Designing a minibinder for a MoaD/ThiS family protein

The target, a MoaD/ThiS family protein from Halomarina: MSTRVGGMDAGATTTETTVGVGIELTGLSLVRAGVSRAQMALPEGATVVDAVDRLADKHGDPVRPALLSGSRLRQDTVALRRTREGWERVPGSEELAHGDRIRFQVSN

The starting binder, 78 residues long: SRRYRRYLRIIRKIKEFLRRSSKPLHKELYEYAKRREGKLARAIAGEEVLDDDPEEYVEVLREFLDPGVFERLLREAQ

The site centres on the target's helical residues L28, L30, V31 and R32, flanked by loop residues G27 and G34, with P62 and the strand residue R37 nearby. The binder faces it with its second and third helices. Every structure and outcome here is computed, and none comes from measurement. Each round is compared with the baseline, the best design so far.

Binder V60, in helix 3, rests against target L30. Does swapping V to A at position 60 reduce predicted binding?

Result: No, it increases it greatly, and A60 enters the baseline. Alanine still touches L30, but the binder shifts: its Y32 reaches target R32 and its D51 meets target K58 and H59, while its L29 slips away from target V31. The smaller side chain probably allows a better seating.

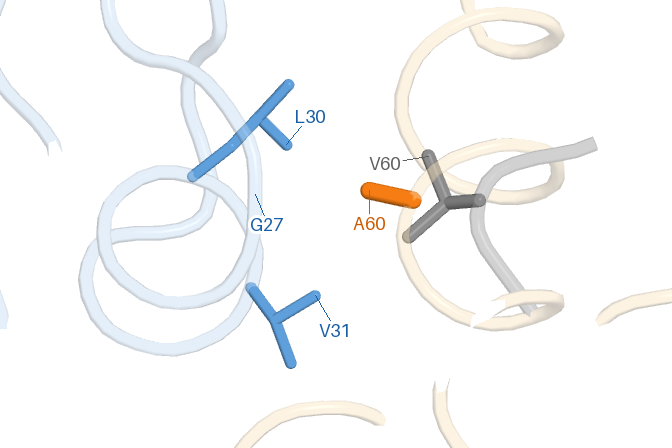
V to A at binder position 60 beside target G27, L30 and V31, with the old side chain gray, the new one orange and target residues blue. These views use one predicted model apiece and draw its polar contacts as dashes; only those that persist from model to model count as bonds in the text.

Binder Y32, in helix 2, lies against target V31 and R32. Is Y to F at position 32 likely to strengthen binding?

Result: No, it probably weakens it, so tyrosine stays. The ring now touches target L30 and V31, and in the shifted pose binder Y57 loses its packing and backbone hydrogen bond with V31. The missing hydroxyl may help orient the binder.

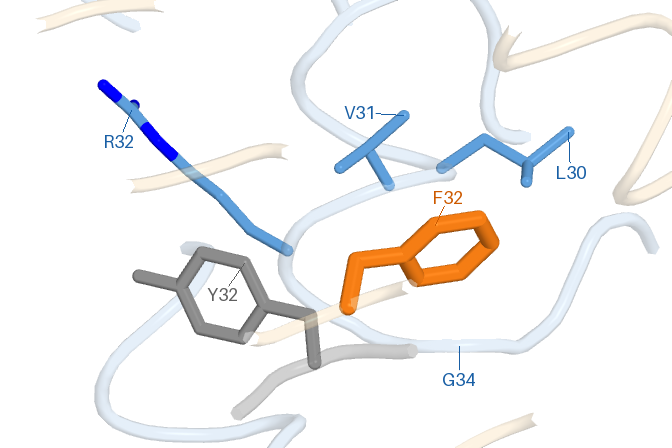
Y to F at binder position 32, with target L30, V31, R32 and G34.

Binder L29, in helix 2, only grazes target L28 and V31. With L to Y at position 29, would the modelled binder hold on more firmly?

Result: No, far less firmly, and the swap is dropped. No reliable pose emerges, so there are no new contacts to read. A large ring may simply not fit.

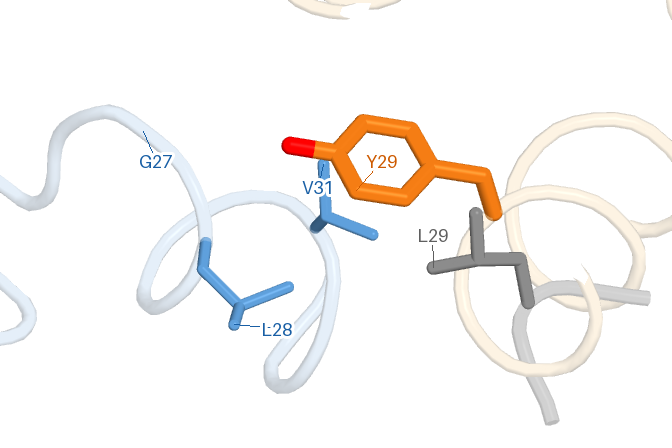
L to Y at binder position 29, with target G27, L28 and V31.

Binder Y57, in helix 3, covers target L30, V31 and G34 and hydrogen-bonds to the V31 backbone. What verdict would you give Y to L at position 57?

Result: Strongly unfavourable; predicted binding falls sharply, and tyrosine stays. The complex has no dependable pose. Leucine offers neither a broad ring nor a hydroxyl, and either loss could matter.

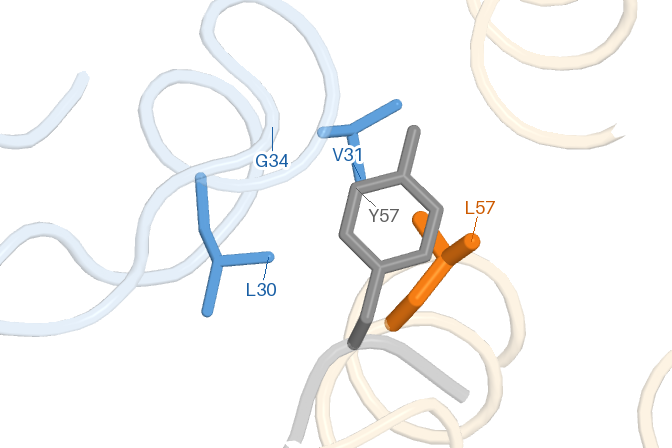
Y to L at binder position 57, with target L30, V31 and G34.

Binder D51, in a loop, forms a salt bridge with target K58 and both touches and hydrogen-bonds to target H59. Would D to E at position 51 hurt predicted binding?

Result: No, it should help, and E51 joins the baseline. The salt bridge and H59 packing persist without the hydrogen bond, and binder R36 gains packing against target G34. The longer acid may reach K58 more comfortably.

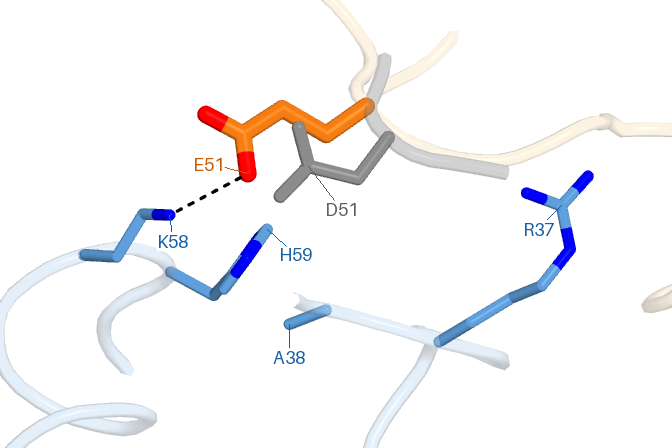
D to E at binder position 51, with target R37, A38, K58 and H59.

Binder L29 still just brushes target L28 and V31. Does L to W at position 29 reduce predicted binding?

Result: Yes, severely, so leucine stays. Tryptophan does pack against both residues, and binder Y32 and F64 gain contacts, but binder R36, E51 and D52 lose packing on target G34, H59 and V35, respectively. As with tyrosine, bulk here seems to disturb the wider fit.

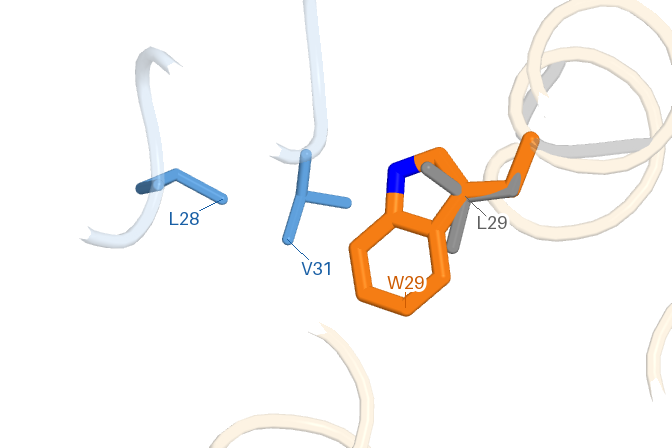
L to W at binder position 29, with target L28 and V31 and the old binder laid onto the new pose.

Binder A60 sits against target L30. Is A to L at position 60 likely to strengthen binding?

Result: No, it probably weakens it greatly, and alanine stays. Leucine touches target L30 and V31, but the binder moves, gaining packing along helix 2 while separating its Y32 from target R32 and its E51 from target K58 and H59. Alanine beats both valine and leucine, suggesting that space is tight.

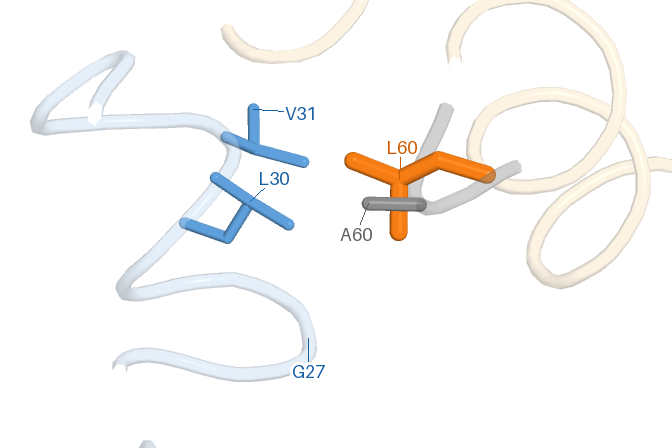
A to L at binder position 60, with target G27, L30 and V31.

In helix 2, binder R35 leans on target P62, while binder R36 touches target G34 and hydrogen-bonds to its backbone. With R to M at position 35 and R to Q at position 36, would the modelled binder hold on more firmly?

Result: Yes, more firmly, and both swaps enter the baseline. M35 packs against G34 and P62, and Q36 keeps the hydrogen bond. The pose shifts: binder Y32 trades target R32 for L30 and G34, binder L29 regains target V31, and binder E51 and D52 lose packing. Uncharged side chains may suit this largely nonpolar patch, though neither swap can be credited alone.

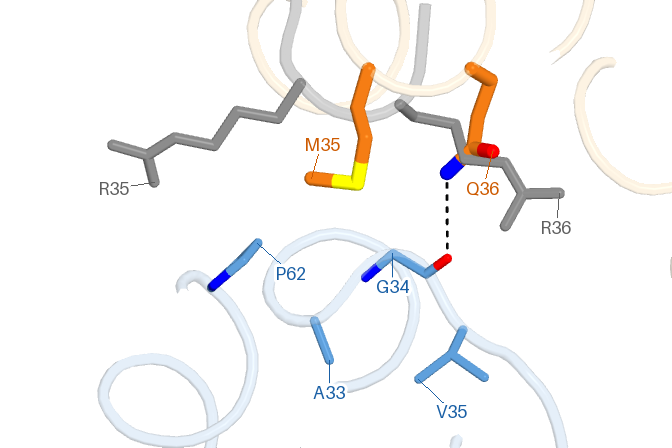
R to M at binder position 35 and R to Q at 36, with target A33, G34, V35 and P62.

Binder L25, in helix 2, makes only glancing contact with target L28. What verdict would you give L to F at position 25?

Result: Strongly unfavourable; predicted binding plunges, and the swap is discarded. No trustworthy pose is found. The rigid ring may disrupt packing that leucine's shape supports.

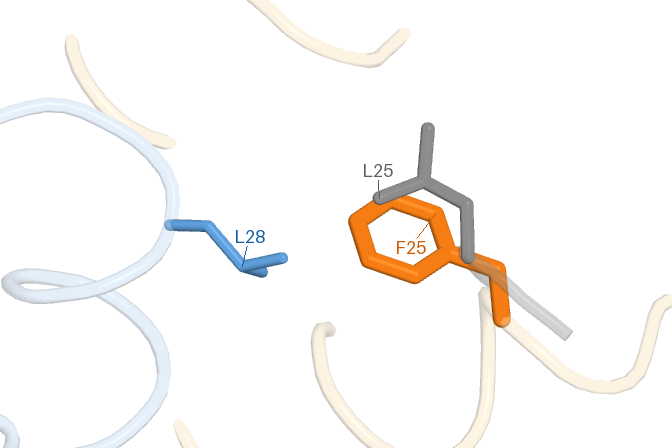
L to F at binder position 25, with target L28.

Binder E28, in helix 2, lies against target R32 and forms a salt bridge with it. Would E to Q at position 28 hurt how the binder sticks?

Result: Yes, it is predicted to hurt, so glutamate stays. Glutamine makes only a hydrogen bond to R32. The two side chains are similar in size, which points to the lost charge as the cause.

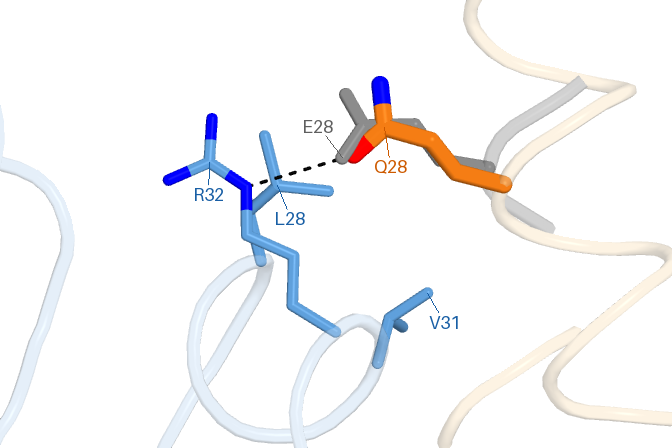
E to Q at binder position 28, with target L28, V31 and R32.

In the current baseline, binder E51 has no stable contact with the target. Does E to K at position 51 reduce predicted binding?

Result: Yes, it reduces it, and E51 is kept. Lysine finds no lasting partner either, so contacts do not explain the drop. Repulsion from target K58, which both acids paired with earlier, is plausible.

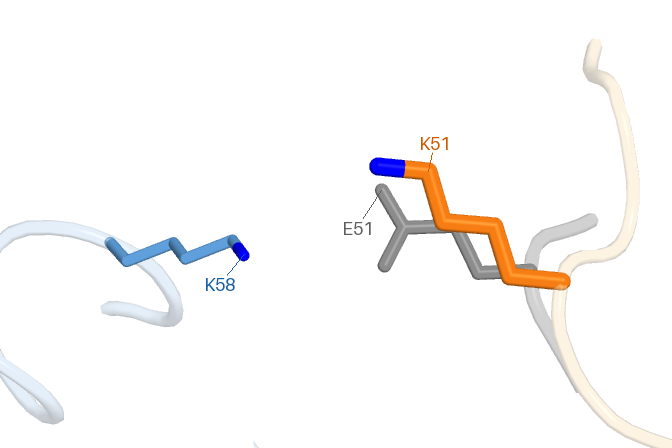
E to K at binder position 51, with target K58.

In helix 3, binder E63 skims target G27, and binder F64 packs against target G27, L28 and V31. Are E to Q at position 63 and F to Q at position 64 together likely to strengthen binding?

Result: No, they probably weaken it greatly, and neither is kept. Q63 still skims G27, Q64 only brushes the ring's former partners, and binder K39 loses its hydrogen bond to the target G34 backbone. Lost hydrophobic packing may contribute, but this round cannot divide the blame.

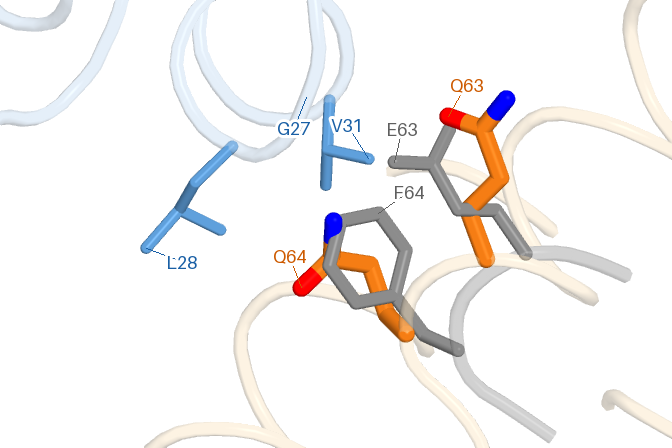
E to Q at binder position 63 and F to Q at 64, with target G27, L28 and V31.

Binder F64 still covers target G27, L28 and V31. With only F to Q at position 64, would the modelled binder hold on more firmly?

Result: No, less firmly, so phenylalanine stays. Glutamine makes just faint contact with those residues, and a polar amide is probably poor cover for them. The double swap fares worse still, suggesting that changing E63 adds a cost.

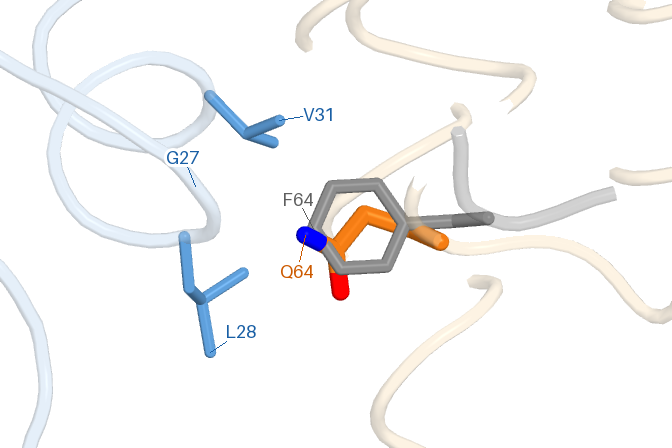
F to Q at binder position 64, with target G27, L28 and V31.

Binder L25 grazes target L28, and binder E63 grazes target G27. What verdict would you give L to V at position 25 with E to H at position 63?

Result: Strongly unfavourable; predicted binding falls steeply, and both are dropped. V25 still grazes L28, and H63 has no consistent contact. These small changes explain little, and either swap could be responsible.

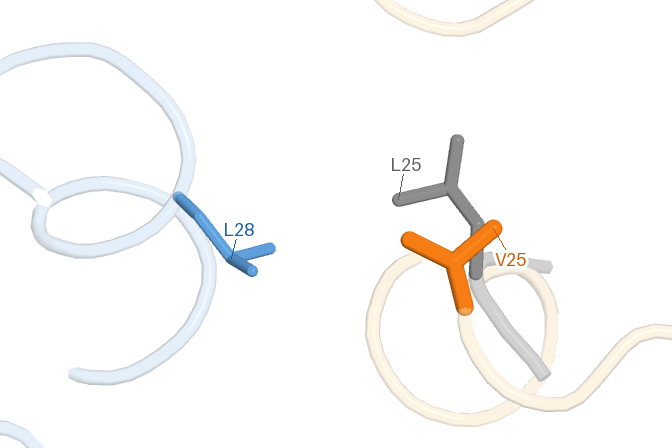
L to V at binder position 25, with target L28.

Binder L25 remains in light contact with target L28. Would L to M at position 25 hurt how the binder sticks?

Result: Yes, it is predicted to hurt badly, and leucine stays. Methionine packs more fully against L28, so the contacts do not account for the loss. Every replacement tried here fares poorly, perhaps because leucine supports the binder's own fold.

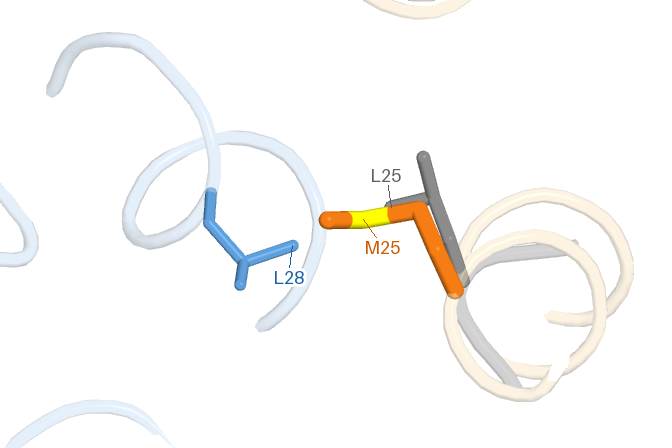
L to M at binder position 25, with target L28.

Binder E56, in helix 3, forms a salt bridge with target R37. Does E to M at position 56 reduce predicted binding?

Result: Yes, sharply, and glutamate stays. Methionine hardly reaches target S36 and R37. Binder D52 gains a hydrogen bond to S36, which apparently cannot replace the charge pair.

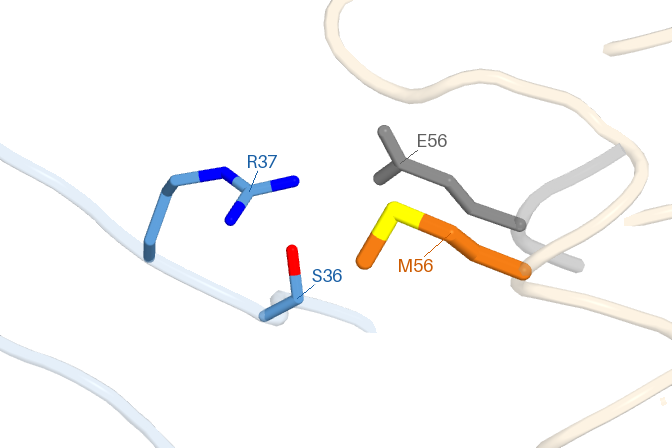
E to M at binder position 56, with target S36 and R37.

The best design overall carries V to A at position 60, D to E at 51, R to M at 35 and R to Q at 36. Its interface is confidently modelled, and it is predicted to bind far better than the start.

Its sequence: SRRYRRYLRIIRKIKEFLRRSSKPLHKELYEYAKMQEGKLARAIAGEEVLEDDPEEYVEALREFLDPGVFERLLREAQ

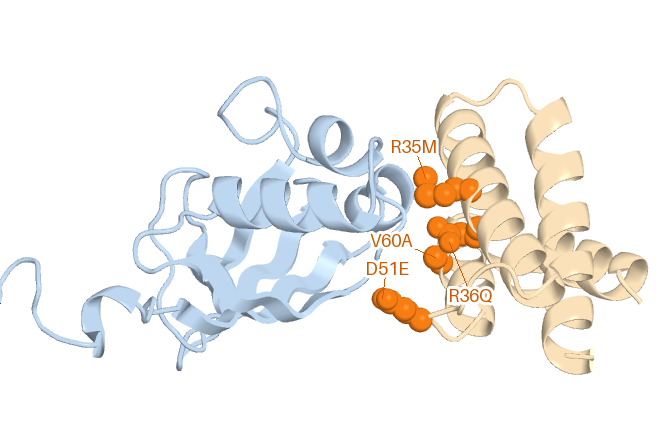
The whole final complex, with the target pale blue, the binder pale orange and side chains that differ from the start as orange spheres.

The predictions favour a binder that covers the target's G27 to G34 stretch with aromatic side chains: tyrosine at binder position 32, phenylalanine at 64 and, judging from an earlier pose, tyrosine at 57. They favour acids at binder positions 28 and 56, paired with target R32 and R37, and glutamate over aspartate or lysine at 51. Binder M35 and Q36 do well as a pair, with methionine against target G34 and P62, and with Q36 and binder K39 hydrogen-bonding to the G34 backbone. Binder position 60 does best with a small alanine, 25 and 29 with leucine, and 63 is probably safest as glutamate. The changes to avoid are extra bulk at 25, 29 or 60, removal of the aromatics and loss of the acids' charge, even where a swap adds local contact.